# Side-chain swaps in a minibinder against a Eubacteriales metal-binding protein

The target is a metal-binding protein from Eubacteriales, or possibly one domain of it.

Target sequence: MYRTEVKVAALPVAEWMKRYCFPGRFLDSCKQCPDYGRVWSCPPGVPEAGDYLGAYRMAHIIGVKVLYDDGERARALRSPKEAETVRQETYGVVKKALLEALLAFERVSPGAVTVAAGRCEQCEVCTRLQDLPCQRPERMRYSFSAFGFDLTALAKEQLGMDLLWAGEGLPEYNVAIAAFLTR

Starting binder sequence: DEEEEEEEFEELLDTLRFTDDPELRRRAKRRKFREFLRVWRRYRFGNDDRLDEYWARFIQAFLRAAE

The two are predicted to dock like this:
């Protein structure tokens, strides 16, 4: 069974934006992502980070390290399809649960906003594909990577977490990174 | 009162940590969530490293309850 380790760090939004947000720097990478233009939470059409986030006072950075067990890593090496299945059963479950927790915190923190650890998965098929407005605006949250943040530097410097890469299968762990902004 | 609020937060975390029954964990999550949010509302505007640690531990317990 996978395990989780959680870290939270807070810093003023002005410092967070100045140190880690580089609008446009990562857009070309986003254009190559399968989610580009297919979900409302991802580019194009995500608001500019300064406009959406800049009026907040504090950013709480939440990192969830998802550590795979030996069985999960062995399954993931069998094929790319198995790797994706394992990722959805582990990392995907964690990302969904993290969003649920942060949405619950929003209900009791007036004016707060969540920046999600990944694409929106609230609908089976996103209305973006039909050029229709989002059908779950109360639950849709923009992906953290869509705002041009250097997540590698942020995770290392604020959370003490290295982001790992694997050419095949799964690394020892993945890190889900979200933010919770308060006024 | 700050010391009292910290004790309430630790009691909430202990409840979530020591409950292995999935249904009891779901009930504990619902009942204690309001208590956590009251504590959270009092401390969320500070830069207290203790708050970050408490929040991290609560999120971790919350994620265990979702498994």
């Amino acid at each position: 069974m996978y395990r989780t380790e959680v870290k939270v760090a807070a810093l003023p939004v002005a410092e967070w934006m100045k140190r880690y947000c580089f609008p446009g720097r990562f857009l070309d990478s986003c254009k190559q992502c399968p989610d580009y233009g297919r979900v409302w939470s991802c580019p194009p059409g995500v608001p500019e980070a300064g406009d959406y986030l800049g009026a907040y006072r504090m950013a709480h950075i939440i990192g969830v390290k998802v550590l795979y067990d030996d069985g999960e890593r062995a399954r993931a090496l069998r094929s790319p399809k198995e790797a994706e299945t394992v990722r959805q059963e582990t990392y995907g479950v964690v990302k969904k649960a993290l969003l649920e927790a942060l949405l619950a915190f929003e209900r009791v923190s007036p004016g707060a906003v969540t920046v999600a650890a990944g694409r929106c998965e609230q609908c089976e098929v996103c209305t973006r594909l039909q050029d229709l407005p989002c059908q779950r605006p109360e639950r849709m949250r923009y992906s953290f990577s869509a705002f041009g943040f250097d997540l590698t530097a942020l995770a290392k410097e604020q959370l003490g977490m290295d982001l790992l890469w694997a050419g095949e299968g799964l690394p020892e762990y993945n890190v889900a990174i979200a933010a919770f902004l308060t006024r | 009162d700050e010391e009292e609020e910290e004790e309430e937060f630790e009691e909430l975390l202990d409840t979530l940590r020591f409950t292995d029954d999935p249904e009891l964990r779901r009930r504990a999550k619902r009942r204690k969530f309001r208590e956590f949010l009251r504590v959270w509302r009092r401390y969320r505007f500070g830069n207290d490293d203790r708050l970050d640690e408490y929040w991290a531990r609560f999120i971790q317990a919350f994620l265990r309850a979702a498994e």

All structures and binding outcomes here are computed predictions, and none has been checked by experiment.

## The binder's helices and C-terminus

Round 1 makes the swap W40Y in the binder's second helix, and predicted binding is about unchanged. The original Trp40 hydrogen-bonds to target Ser109 and rests against target Phe180. Tyrosine also offers an aromatic ring and a hydrogen-bond donor, but the variant cannot be placed reliably, so whether it does the same job is unknown. The starting design remains the incumbent, the best design so far and the basis for the next round.

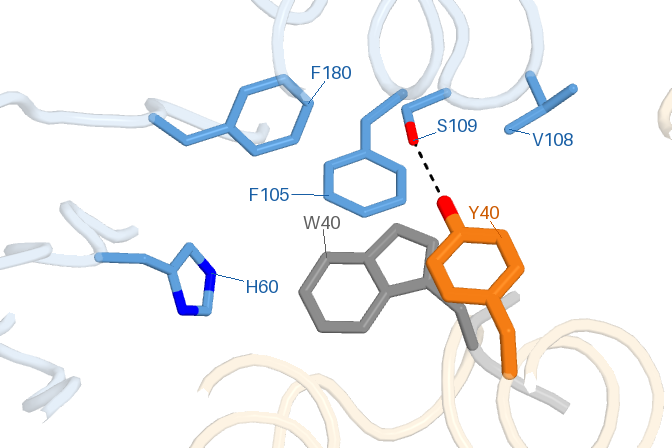
W40Y near target His60, Phe105, Val108, Ser109 and Phe180, with the old side chain in gray, the new one in orange and target residues in blue. Throughout, dashed lines are the polar contacts of just the one model drawn; a bond that most other predictions lack is treated as absent in the text.

In round 2, F62Y in the third helix is computed to be neutral. Either ring lies against Ala101 on a target helix, and the added hydroxyl finds no partner on the target. The incumbent keeps Phe62.

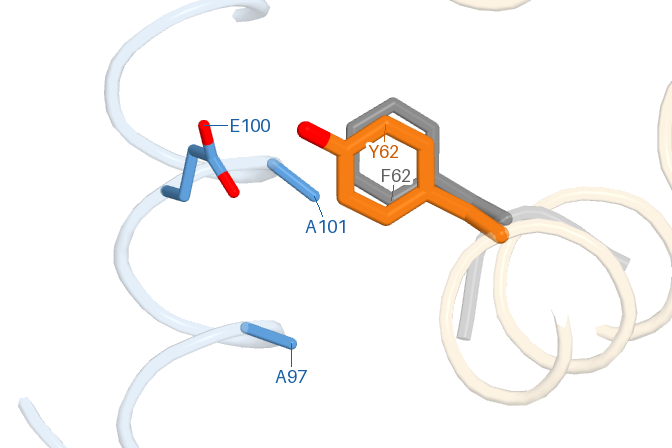
F62Y beside target Ala97, Glu100 and Ala101.

Round 3 tries D52M, also in the third helix, and comes out level by the score. Asp52 sits against target strand residues Val8 and Ala9, whereas the longer, nonpolar methionine touches Val8, Ala10 and His60. Shedding the charge and shifting the contacts brings no evident gain, and the swap is dropped.

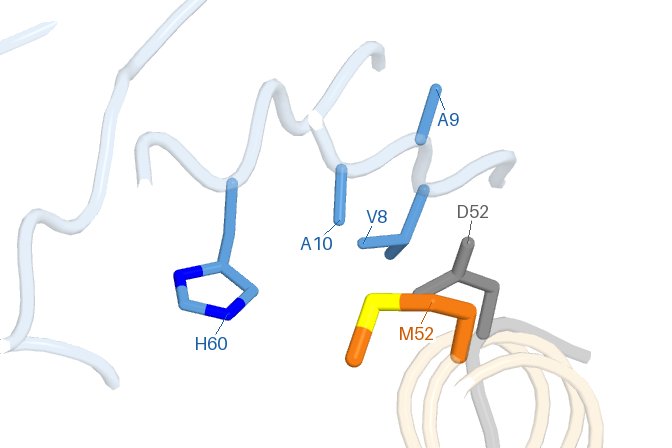
D52M with target Val8, Ala9, Ala10 and His60.

Round 4 shortens the binder's last side chain with E67A, which is predicted to leave binding much as it was. Glu67 leans on target Met1, while alanine only grazes Met1 and Tyr2. Elsewhere, binder Phe45 gains a contact with target Arg183. The glutamate seems to contribute little, but the incumbent stands.

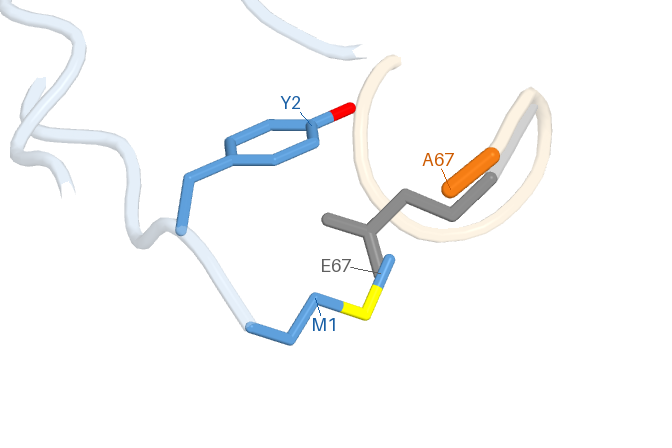
E67A next to target Met1 and Tyr2.

## The connecting loop and its neighbors

Round 5 combines F45N, N47Y, F58R and E67D, and the variant is predicted to bind more weakly. In the incumbent's loop between the second and third helices, Phe45 brushes target Arg57, Thr182 and Arg183, and Asn47 brushes target Met58. Binder Phe58 lies against target Phe105, and binder Glu67 against target Met1. The variant has no dependable modelled position. Putting a charge beside Phe105 could be costly, but no single swap can be blamed, and all are discarded.

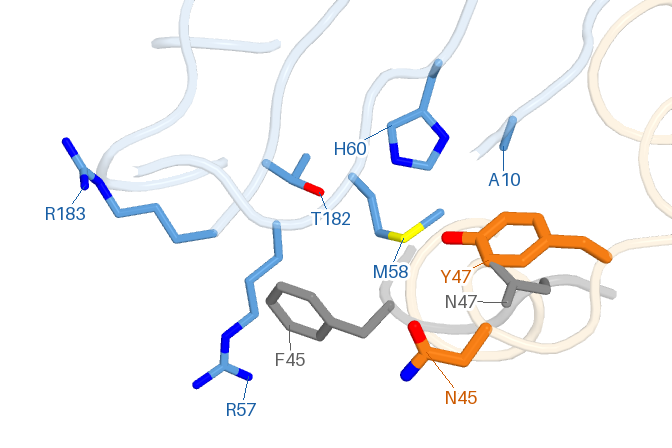
N47Y and F45N near target Ala10, Arg57, Met58, His60, Thr182 and Arg183.

Round 6 introduces F33I in the second helix, a swap predicted to boost binding. Phe33 lies across Ala104 and Phe105 on the target helix, while the smaller isoleucine only skims Ala104. The contacts do not explain the gain, although a compact side chain might let the helices settle together more easily. This variant becomes the incumbent.

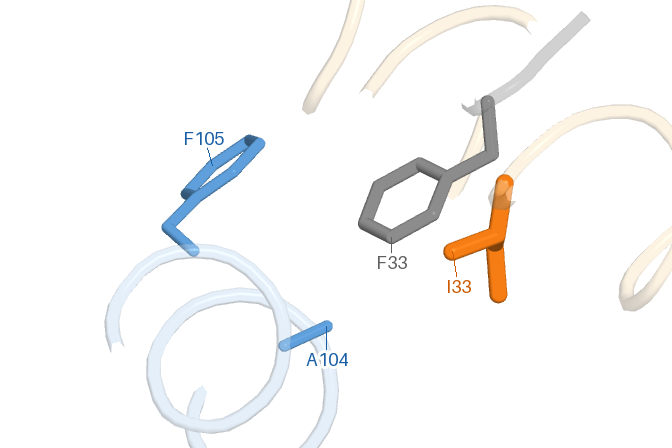
F33I beside target Ala104 and Phe105.

## Along the third helix

Round 7 brings together D52Y, F58M, Q60R and F62W, and is far inferior by the score. In the incumbent, Asp52 touches target Val8 and hydrogen-bonds to the backbone of Ala10, while Gln60 hydrogen-bonds to target Thr4 and rests on Val6. Binder Phe58 meets target Phe105, and binder Phe62 meets target Glu100 and Ala101. The altered binder cannot be positioned with confidence. Most of these swaps add bulk to one helix, so crowding is a plausible but unproven cause. None is kept.

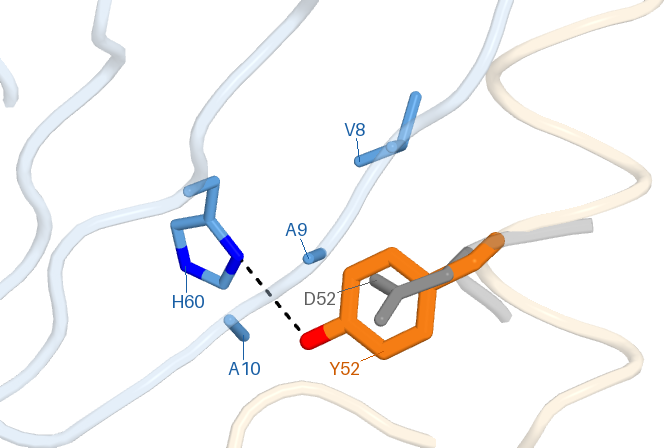
D52Y with target Val8, Ala9, Ala10 and His60.

With Q60N, round 8 makes no appreciable difference to predicted binding. The shorter amide preserves the hydrogen bonds to the backbone and side chain of target Thr4, along with the contact with Val6. Binder Arg41 gains a hydrogen bond to the backbone of target Val108, and binder Ala56 reaches target Val8, without net benefit. Either amide appears to suit this strand, and the incumbent retains Gln60.

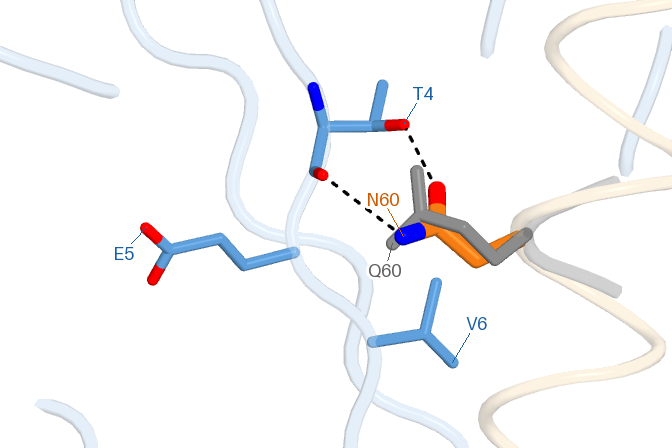
Q60N alongside target Thr4, Glu5 and Val6.

Round 9 applies D52R, F58L, Q60N and E67Q, a set computed to be favorable. Arg52 gives up the aspartate's hydrogen bond to target Ala10 but lies along Val8, Ala9 and Ala10, as its long aliphatic stem allows. Leu58 keeps a nonpolar contact with target Phe105, and Asn60 maintains the hydrogen bonds to target Thr4 while also resting against it. Where Glu67 made only glancing contact, Gln67 settles against target Met1 and Tyr2 and hydrogen-bonds to the Tyr2 backbone; its amide can donate a hydrogen bond, which a carboxylate cannot. Q60N was neutral alone, so the gain probably involves the other swaps or their combination. The whole set enters the incumbent.

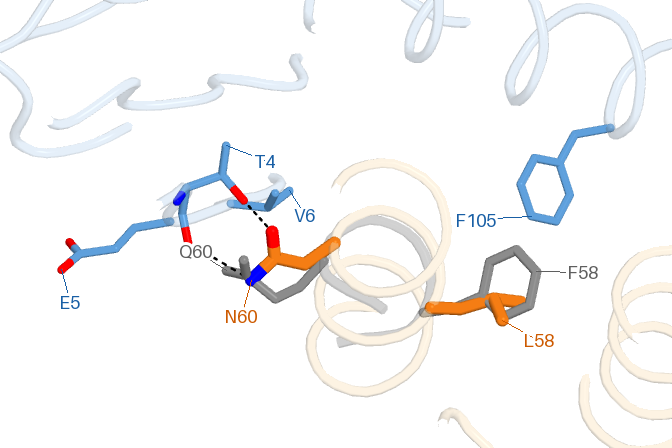
Q60N and F58L with target Thr4, Glu5, Val6 and Phe105.

In round 10, L58I is neither superior nor inferior by the score. Leucine presses against target Phe105, and isoleucine, which branches nearer the backbone, hardly reaches it. Close packing at this position therefore seems dispensable. Leu58 stays.

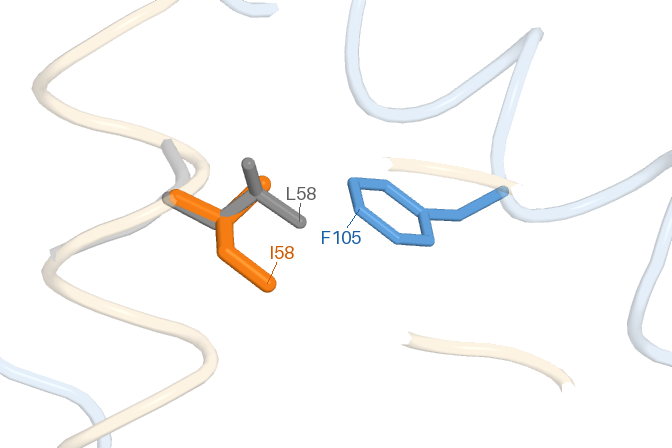
L58I beside target Phe105.

## The surface around target His60 and Phe105

Round 11 tests F45L in the connecting loop, with a computed effect that is essentially neutral. Phe45 now lies against target strand residues Phe180 and Thr182, whereas leucine meets target His60 instead. One contact patch apparently substitutes for the other, and the incumbent is unchanged.

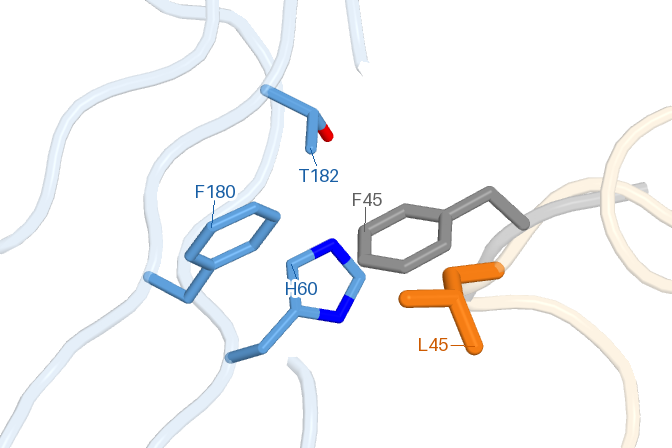
F45L near target His60, Phe180 and Thr182.

The swaps of round 12 are F45M, W55M, A66F and Q67N, which together are predicted to diminish binding. Trp55, in the third helix, spans target Val8, His60, Phe105 and Phe180, but Met55 holds no stable contact. Met45 likewise loses target Phe180 and Thr182, and binder Arg52 leaves target Ala10. Phe66 reaches target Ala97 and Glu100 where alanine only brushed Val93 and Ala97, and Asn67 stays against target Met1 and Tyr2, still hydrogen-bonding to the latter. Losing the broad tryptophan ring is a likely cost, though it is not tested alone. The set is rejected.

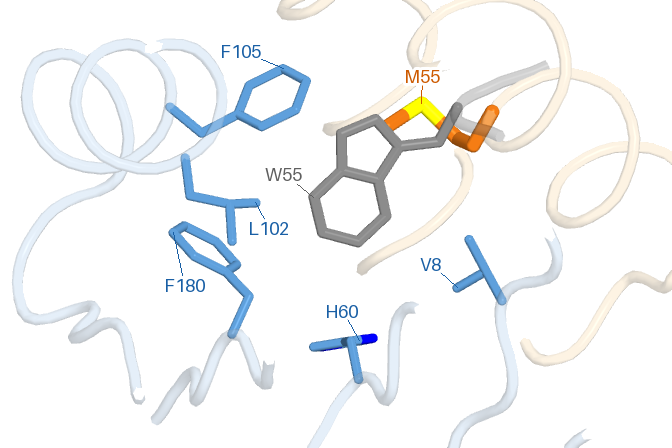
W55M among target Val8, His60, Leu102, Phe105 and Phe180.

Round 13 places L37M in the second helix, and the design is predicted to bind more tightly. In the incumbent, Leu37 touches only target Val108, while the longer, unbranched methionine also reaches Phe105. Binder Ile33 now sits against target Ala104 and Phe105, and binder Trp40 against target His60. A flexible nonpolar chain seems to seat this helix better on the hydrophobic patch. Met37 is carried forward.

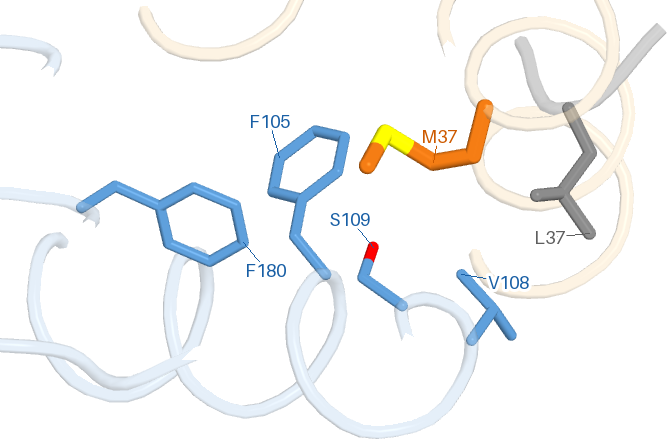
L37M with target Phe105, Val108, Ser109 and Phe180.

Round 14 joins R34A, R38D, R52E and W55M, and is computed to be strongly unfavorable. Ala34 loses the arginine's faint contact with target Val108, and binder position 38 has no lasting contact before or after. Glu52 keeps target Val8 and Ala9, adds Ala10 and hydrogen-bonds to His60. Met55 retains the tryptophan's partners except target Ile62. Binder Leu63 gains target Thr4 and Val94, but the contacts that Ile33 and Trp40 acquired in round 13 disappear. The second helix may have loosened, and the binder's charge becomes markedly more negative, but the causes cannot be separated. The incumbent is retained.

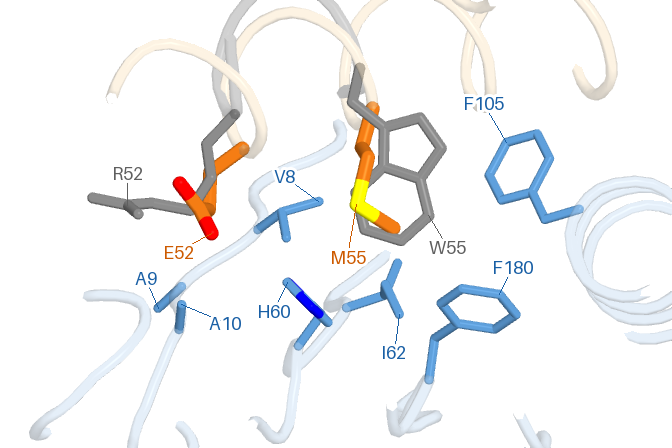
W55M and R52E with target Val8, Ala9, Ala10, His60, Ile62, Phe105 and Phe180.

## The helix faces near target Ala97 and His60

Round 15 makes the swap L63F in the third helix, which is predicted to diminish binding sharply. Leu63 nestles between target strand residue Val64 and helix residues Ala97 and Leu98. With phenylalanine, no reliable arrangement of the complex emerges. A large, rigid ring is probably too much for this recess, and the swap is abandoned.

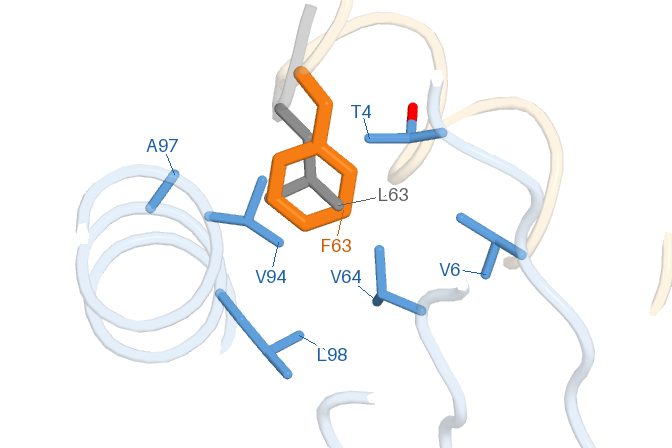
L63F among target Thr4, Val6, Val64, Val94, Ala97 and Leu98.

W40E, in round 16, is inferior by the score. Trp40 rests on target His60, but glutamate finds no stable partner. Binder Arg44 also loses its backbone hydrogen bond to target Arg57, binder Phe45 leaves target Thr182, and binder Trp55 leaves target Ile62. Since tyrosine was tolerated in round 1, an aromatic side chain here may help support the neighboring contacts. Trp40 remains.

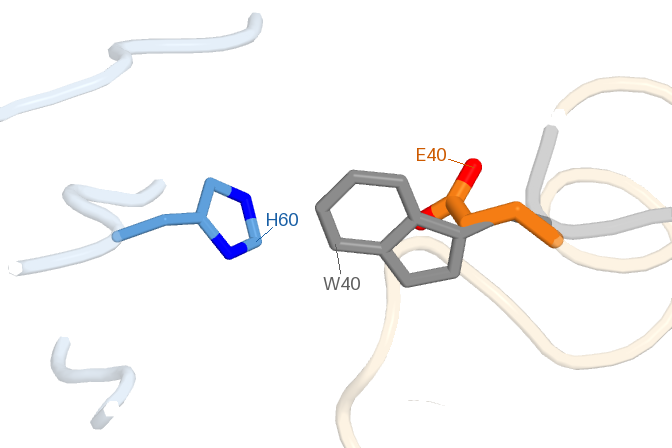
W40E beside target His60.

Round 17 tries F62H, and the variant is predicted to bind more weakly. Phe62 covers target Ala101 and Phe105. Histidine keeps Ala101, touches Ala97 and hydrogen-bonds to its backbone, but no longer reaches Phe105. Binder Ile33 and Met37 lose that target ring too, and binder Arg41 loses its hydrogen bond to target Val108. Given the neutral result with tyrosine, the site seems to prefer a six-membered aromatic ring to a smaller, more polar one. The incumbent keeps Phe62.

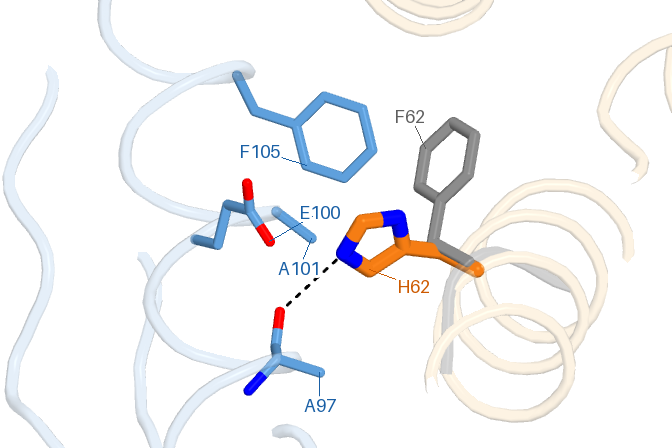
F62H with target Ala97, Glu100, Ala101 and Phe105.

In round 18, L63I is predicted to boost binding. Isoleucine preserves the leucine's contacts with target Val64, Ala97 and Leu98 and adds Thr4 and Val94, while the backbone of binder Phe45 gains a hydrogen bond to target His60. The two side chains are isomers, so shape is the likely explanation: branching near the backbone seems to fit a recess that phenylalanine did not suit. The swap joins the incumbent.

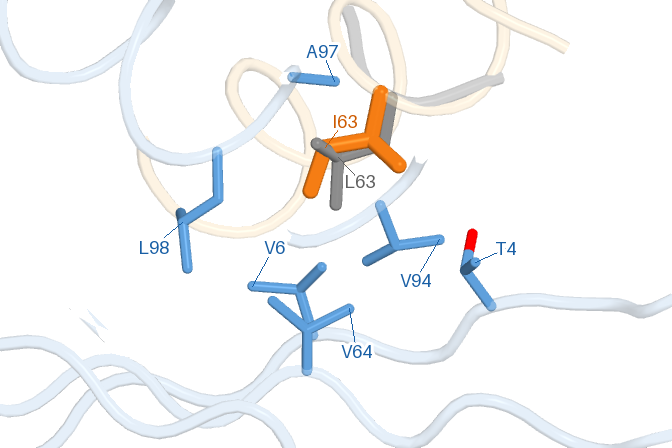
L63I among target Thr4, Val6, Val64, Val94, Ala97 and Leu98.

## What the target wants from a binder

The best design overall carries F33I, L37M, D52R, F58L, Q60N, L63I and E67Q. It is predicted to bind far more tightly than the starting design, and its interface is modelled with confidence.

Final binder sequence: DEEEEEEEFEELLDTLRFTDDPELRRRAKRRKIREFMRVWRRYRFGNDDRLREYWARLINAFIRAAQ

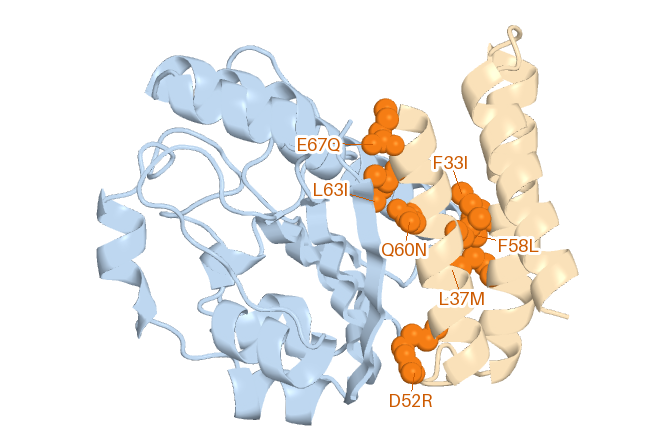
The whole final complex, with the target in pale blue, the binder in pale orange and side chains that differ from the start as orange spheres.

The predictions favor a hydrophobic core around target Phe105, formed by binder Ile33, Met37, Trp55, Leu58 and Phe62. Single swaps support a compact branched side chain at binder position 33, a flexible nonpolar one at 37, and phenylalanine or tyrosine at 62. Leucine and isoleucine serve equally at 58, and an aromatic ring is preferred at 40, near target His60 and Phe180. Trp55 bridges the target's helix and strands and looks worth keeping, although it was only replaced alongside other swaps. Farther along, binder Ile59 rests on target Val6 and Ile62, and isoleucine is the favored fit at binder position 63.

Toward the edges, the models favor side chains that can hydrogen-bond to the target's backbone: Arg41 to Val108, Arg52 to Val8, an amide at 60 to Thr4, and Gln67 to Tyr2. The evidence is less direct here, since Arg41 was never varied and the others entered together.

The predictions argue against phenylalanine at binder position 63, glutamate at 40 and histidine at 62. More tentatively, they discourage shrinking Trp55, placing a charge at 58, or enlarging several side chains of the third helix at once.